The target is the DNA-directed RNA polymerase subunit alpha from Clostridium, possibly one domain of it.

Target sequence: MRKNKRDELRELNLSIRAYNSLRNMGINTLEDLSMYSKKQLYQFKGIGIVSLRKIEKGLDKKNMKMEAV

Starting nanobody: EVQLVESGGGLVQPGGSLTLSCAASGFTFSSYQMAWYRQAPGKKRELVAYILDDGTTHYMKSVKGRFTISRDNAKNSVYLQMNSLRAEDTAVYYCAAIDFRLQLIYWGQGTLVTVSS

The predicted pose of the binder on its target:
């Protein structure tokens, strides 16, 4: 179990439900997030429009974007 | 019981090619998203490529154009064709099966790929 010190997903300020949903599905890094589209991420439990906007903002800070629809 | 068994790893020179295979059992293979992940020593496990049940594929940037994920639903298998291999592709590669509805992910045991002169 990774406990750790720099958890990129924590920097997105997601709800605990949204955060857990991403981690439970094998998403560990911002690069992993960028491989999914908004439509795909919207299928995750606890991921709604607010979470998606936070994800986009966090990816933008790193000059990254979600996969195109 | 769900099983994912990877094979095809090995030692290869830079610029070379390998094909990884993953044989699946214990679930309705055709309805699952299948994926390959990799983990290099001292690094986080990262998603390399995935293929949806309808055949749609997605790749991480560093492997686009070099790697191809495919599936054969009749054989319950997913493949990763790796071309133009580089030293940074050295890792243990894991097959994964993902059910978004149930929010479940199943992992294989991994197969080692070493790219070295």
């Amino acid at each position: 179990m990774r406990k750790n010190k720099r958890d990129e997903l924590r920097e997105l300020n997601l709800s605990i439900r949204a955060y857990n949903s991403l981690r439970n599905m094998g998403i560990n890094t911002l690069e992993d997030l960028s491989m999914y589209s908004k439509k795909q991420l919207y299928q995750f439990k606890g991921i709604g429009i607010v979470s998606l906007r936070k994800i986009e903002k966090g990816l933008d800070k790193k000059n990254m974007k979600m996969e195109a629809v | 019981e769900v099983q994912l068994v990877e094979s095809g790893g090995g030692l290869v020179q830079p610029g070379g090619s390998l094909t990884l295979s993953c044989a699946a059992s214990g679930f309705t293979f055709s309805s699952y998203q299948m994926a390959w992940y990799r983990q290099a020593p001292g690094k986080k496990r990262e998603l390399v490529a995935y293929i949806l049940d309808d055949g749609t594929t997605h790749y991480m940037k560093s492997v686009k154009g070099r790697f191809t994920i495919s599936r054969d639903n009749a054989k319950n298998s997913v493949y990763l064709q790796m071309n133009s291999l580089r030293a940074e592709d050295t890792a243990v590669y894991y097959c994964a099966a993902i059910d978004f509805r149930l929010q479940l992910i199943y992992w294989g045991q991994g197969t080692l790929v070493t790219v070295s002169s």

All structures and binding effects here are inferred by computation, not observed in experiments.

## Variant 1: His58→Arg/Gln103→Glu

What do a positive charge in CDR2 and a negative one in CDR3 do?

Prediction: Computed binding goes up, and this becomes the running best. Binder Arg58 (numbering is sequential along each chain) keeps histidine's contact with target Glu67 and adds a salt bridge. Binder Glu103 gives up target Ser21 and Met25 but hydrogen-bonds to the target's Lys45 backbone. The salt bridge plausibly helps, though neither edit is isolated.

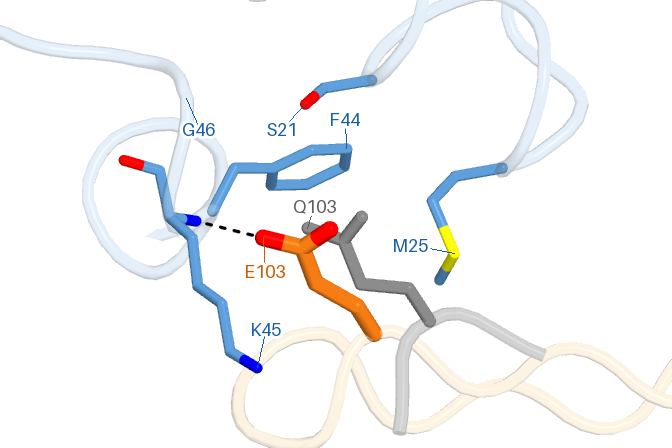
Gln103→Glu near target Ser21, Met25 and Lys45, with the old side chain gray, the new one orange and target residues blue. Each close-up shows one of several predicted models, with close polar atoms joined by dashes; a bond that most other predictions lack is treated as absent in the text.

## Variant 2: Phe100→Leu/Glu103→Asp

How does CDR3 respond to two smaller side chains?

Prediction: The pair is predicted to be severely damaging. Binder Phe100 had touched target Met25, Tyr36, Gln40, Gln43 and Phe44, while Glu103 held target Lys45. The variant cannot be placed reliably, so there are no new contacts to interpret.

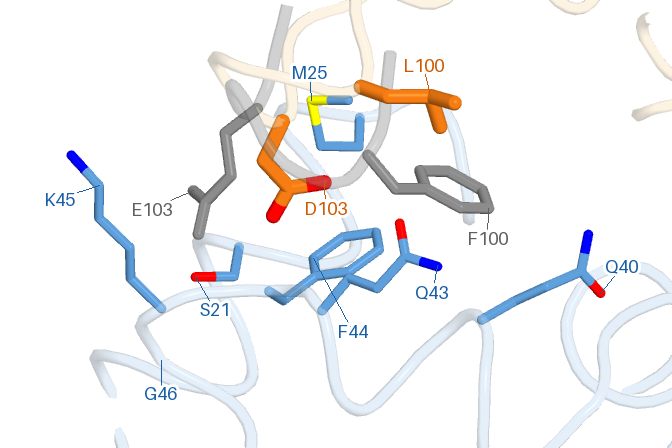
Phe100→Leu/Glu103→Asp laid onto the earlier pose, near target Met25, Phe44 and Lys45.

## Variant 3: Phe100→Asn/Ile105→Phe

What if CDR3 turns polar at 100 and aromatic at 105?

Prediction: A large predicted loss follows, again without a dependable bound structure. Asparagine may suit the greasy surface around target Met25 and Phe44 poorly, or phenylalanine may crowd the spot where binder Ile105 met that methionine.

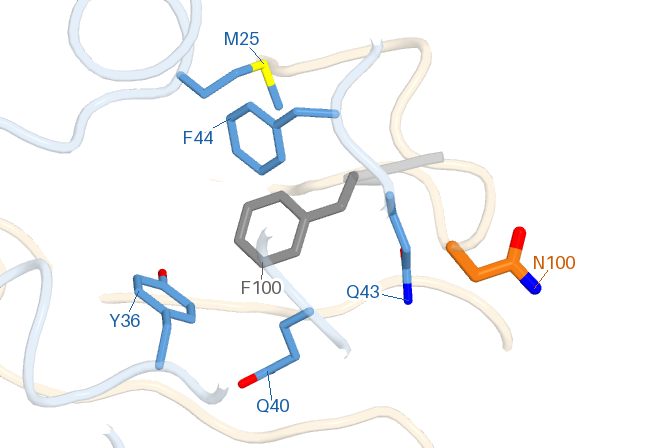
Phe100→Asn laid onto the earlier pose, near target Met25, Tyr36 and Phe44.

## Variant 4: Phe100→Ile

How does a branched aliphatic side chain compare with the ring?

Prediction: It is predicted to bind far more tightly and becomes the running best. Binder Ile100 keeps target Tyr36, Gln43 and Phe44 but leaves Met25 and Gln40, and binder Glu103 loses its hydrogen bond. Those losses do not explain the gain; perhaps isoleucine's compact shape fits more comfortably.

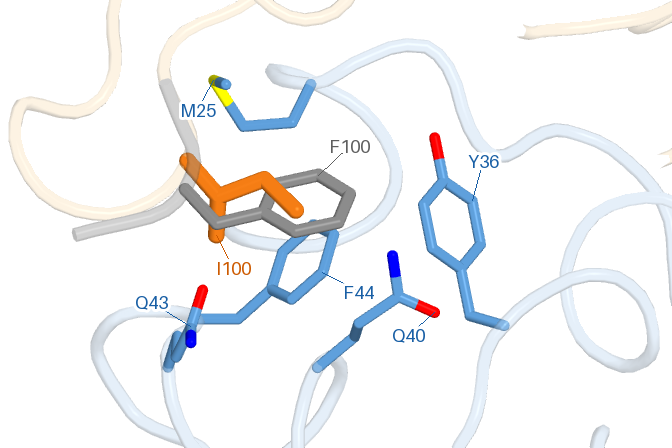
Phe100→Ile beside target Tyr36, Gln43 and Phe44.

## Variant 5: Asp99→Ser/Glu103→Gln

What happens when CDR3 sheds two negative charges?

Prediction: The calculation favors the pair, and both edits carry forward. Binder Gln103 restores the hydrogen bond to the target's Lys45 backbone, while position 99 only grazes target Met25 either way. Binder Arg101 loses touch with target Gln43. Neutral groups may be easier to bury here, but the credit cannot be divided.

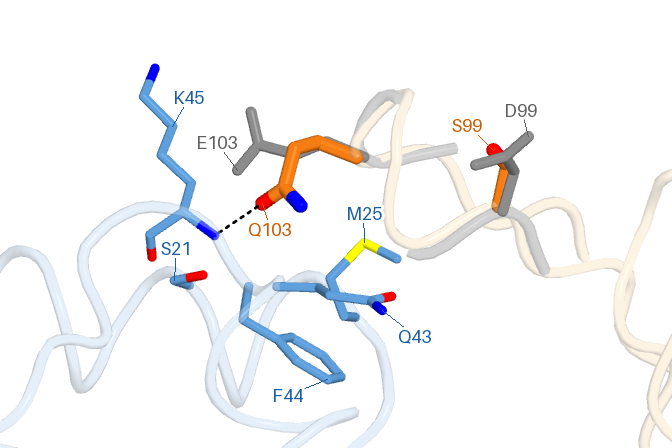
Asp99→Ser/Glu103→Gln near target Met25, Gln43 and Lys45.

## Variant 6: Arg58→Asn/Gln103→His

What comes of different polar groups at 58 and 103?

Prediction: They are predicted to be tolerated, leaving the running best unchanged. Binder Asn58 trades the salt bridge and a bond to the target's Val69 backbone for hydrogen bonds to target Glu67 and the Met35 backbone. Binder His103 touches target Lys45 without a hydrogen bond. The new bonds may offset those lost.

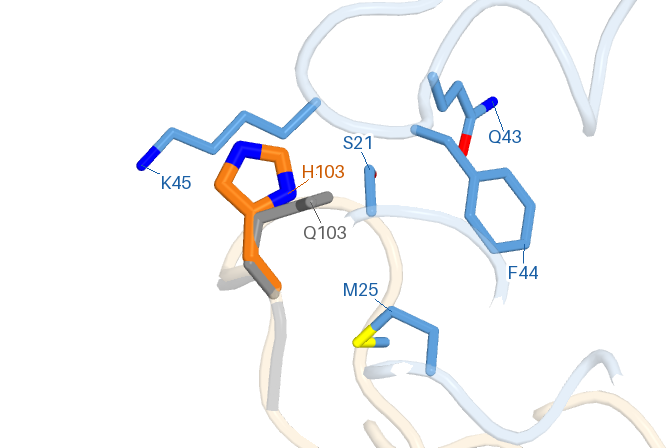
Gln103→His near target Phe44 and Lys45.

## Variant 7: Gln33→Val

How does a short nonpolar residue fare in CDR1?

Prediction: Computed binding goes down. Binder Gln33 hydrogen-bonds to target Tyr36, whereas valine has no polar side-chain atom and finds no lasting contact. The missing bond is the likely cost.

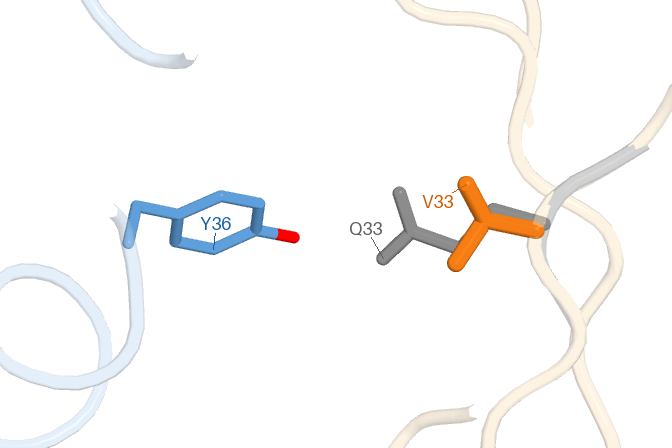
Gln33→Val beside target Tyr36.

## Variant 8: Ile100→Leu/Ile105→Thr

What if both of these CDR3 isoleucines change?

Prediction: The variant is strongly disfavored by the calculation. Binder Leu100 touches target Gln43 and Phe44, as isoleucine does in the running best, but Thr105 merely brushes target Asn24 and Met25. Lost hydrophobic packing on that methionine may matter, as may leucine's shape. A salt bridge appears between binder Lys44 and target Asp7 without rescuing the variant.

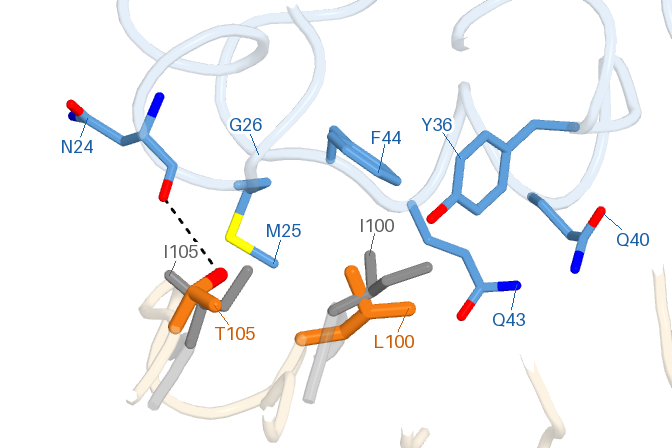
Ile100→Leu/Ile105→Thr near target Met25, Gln43 and Phe44.

## Variant 9: Tyr59→Phe/Ile105→Trp

What follows from removing a CDR2 hydroxyl and enlarging position 105?

Prediction: This variant is predicted to bind much more weakly. Binder position 59 still only skims target Met35. Binder Trp105 reaches target Asn24 as well as Met25, while Gln103 loses its bond to the target's Lys45 backbone. The bulky ring may displace CDR3.

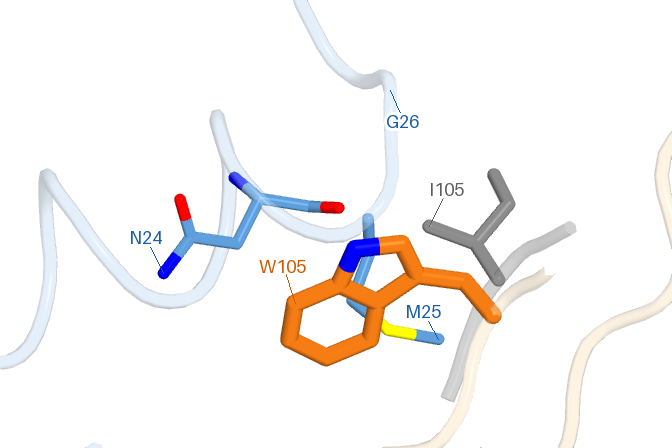
Ile105→Trp beside target Asn24, Met25 and Gly26.

## Variant 10: Ile98→Leu

Does the branch point matter at CDR3 position 98?

Prediction: Computed binding stays about level, so Ile98 remains. Leucine rests against target Met25, where isoleucine only grazed target Met25 and Tyr36. Meanwhile, binder Tyr37 loses its hydrogen bond to the target's Gly26 backbone, which may cancel any benefit.

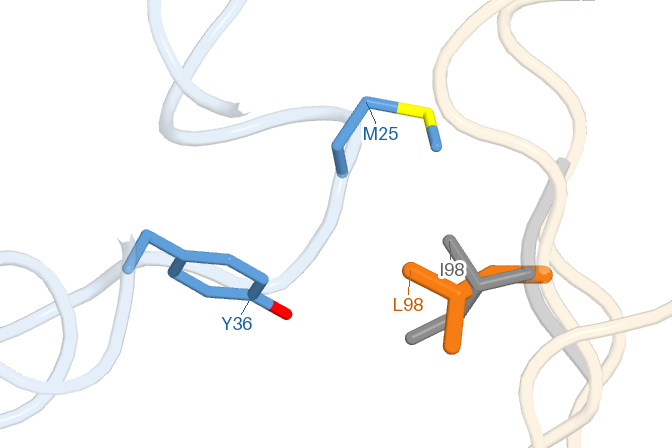
Ile98→Leu near target Met25 and Tyr36.

## Variant 11: Gln33→Glu/Tyr59→Met

How do an acid in CDR1 and a methionine in CDR2 fare?

Prediction: The result is a predicted loss. Binder Glu33 bonds to target Gln40 instead of Tyr36, and position 59 remains marginal. Binder Arg58 and Met60 gain contacts, but binder Tyr50 loses target Met35 and Leu47 loses target Tyr36. The rearrangement seems a poor trade.

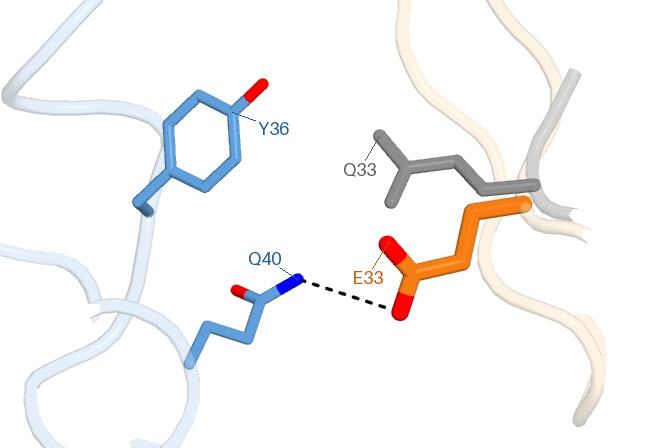
Gln33→Glu near target Tyr36 and Gln40.

## Variant 12: Leu52→Thr/Ile105→Met

What about a small polar residue in CDR2 and a flexible one at 105?

Prediction: The calculation disfavors them. Binder position 52 hardly reaches target Gln40 in either form. Binder Met105 keeps target Met25 and adds Gly26, so the contacts offer no clear explanation.

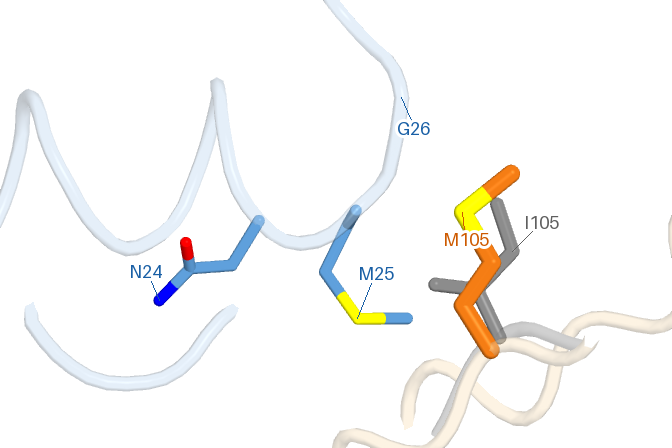
Ile105→Met beside target Met25 and Gly26.

## Variant 13: Gln103→Tyr/Ile105→Leu

What does a ring at 103 do alongside leucine at 105?

Prediction: Little changes in computed binding, and neither edit is kept. Binder Tyr103 spreads across target Ser21, Asn24, Met25 and Lys45, hydrogen-bonding to Asn24 instead of the Lys45 backbone. Binder Leu105 preserves the packing against target Met25. The broader footprint appears to be an even exchange.

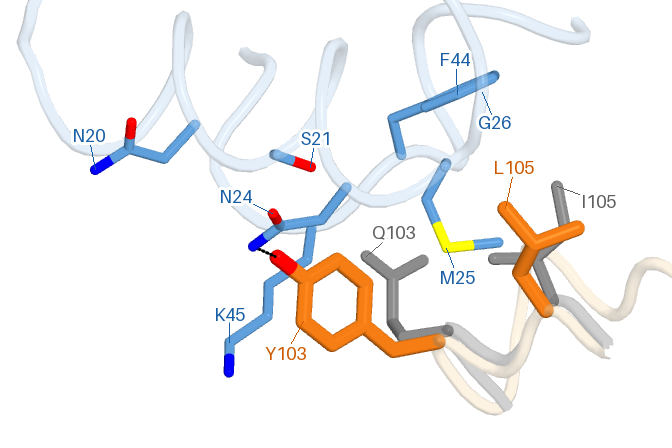
Gln103→Tyr/Ile105→Leu near target Ser21, Asn24, Met25 and Lys45.

## Variant 14: Ile100→His

How does a small polar ring behave at 100?

Prediction: Computed binding falls sharply. Histidine keeps target Phe44 but swaps Gln43 for Met25. That sets polar nitrogens against two hydrophobic side chains, probably shedding water without a compensating hydrogen bond.

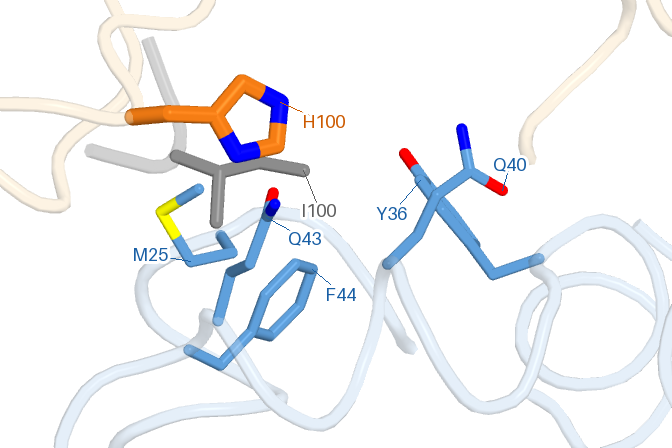
Ile100→His near target Met25, Gln43 and Phe44.

## Variant 15: Ile100→Tyr

And a larger ring at the same position?

Prediction: Tyrosine is predicted to be damaging, though less so than histidine. It retains target Gln43 and Phe44 and adds Met25, while binder Gln103 gains a bond to the target's Gln43 backbone. As with phenylalanine, shape seems to matter more than added contact.

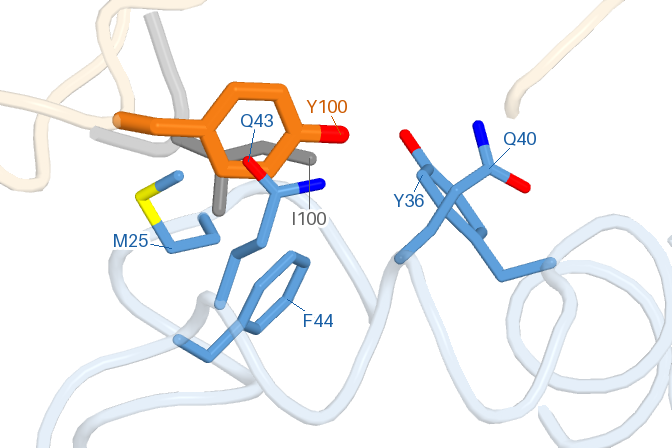
Ile100→Tyr near target Met25, Gln43 and Phe44.

## Variant 16: Arg58→His/Ile100→Tyr

What if that tyrosine is paired with the original histidine at 58?

Prediction: The predicted loss against the running best is large. Binder Tyr100 makes the same contacts as in variant 15. Binder His58 keeps target Glu67 and the Val69 backbone bond but lacks the salt bridge. Since tyrosine alone costs less, arginine's charge probably contributes.

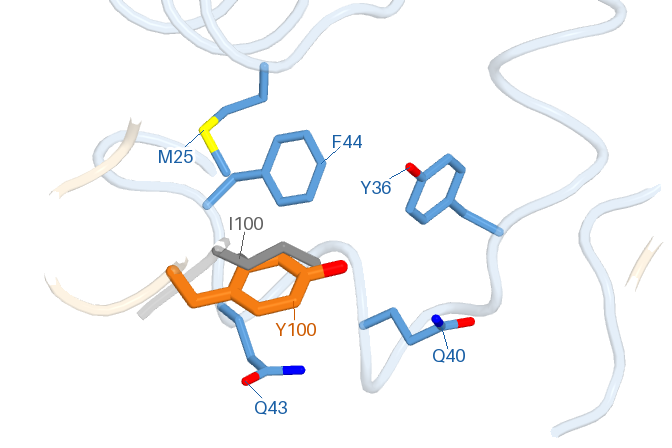
Ile100→Tyr in this variant, beside target Met25, Gln43 and Phe44.

## Variant 17: Tyr50→Phe

Does this CDR2 hydroxyl matter?

Prediction: Without it, the nanobody is predicted to bind more weakly. The ring still lies against target Met35 and Tyr36, but hydrogen bonds to the target's Met35 backbone and Gln40 disappear, which likely explains the drop.

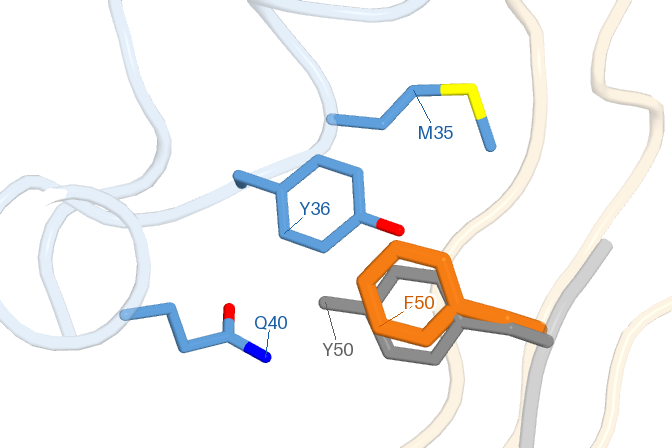
Tyr50→Phe beside target Met35, Tyr36 and Gln40.

## The overall best

Variant 5 ranks highest and is predicted to bind far more tightly than the start, through a confidently modelled interface. It carries His58→Arg/Asp99→Ser/Phe100→Ile, with position 103 back at glutamine.

Final sequence: EVQLVESGGGLVQPGGSLTLSCAASGFTFSSYQMAWYRQAPGKKRELVAYILDDGTTRYMKSVKGRFTISRDNAKNSVYLQMNSLRAEDTAVYYCAAISIRLQLIYWGQGTLVTVSS

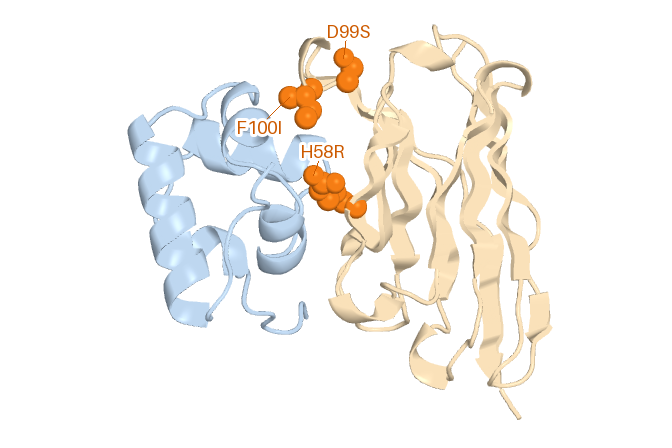
The final complex, with the target pale blue, the binder pale orange and side chains that differ from the start as orange spheres.

## What this target wants

In CDR3, the predictions favor isoleucine at binder position 100, against target Gln43 and Phe44. Position 105 appears to suit a medium aliphatic residue on target Met25, either isoleucine or, in one paired edit, leucine. Position 103 is more permissive: glutamine bonds to the target's Lys45 backbone, but histidine and tyrosine are tolerated in the pairs tried.

Elsewhere, they favor specific polar partners: binder Gln33 for target Tyr36, binder Tyr50 for target Met35 and Gln40, and binder Arg58 for target Glu67, with asparagine a possible alternative at 58. The framework also contacts the target through binder Tyr37, Arg45, Leu47, Met60 and Lys61, though no variant edits these.

The predictions argue against rings at 100 and against removing the hydrogen-bonding groups at 33 and 50. Leucine or asparagine at 100, and aromatics, threonine or methionine at 105, are also suspect, although each appears only alongside another edit.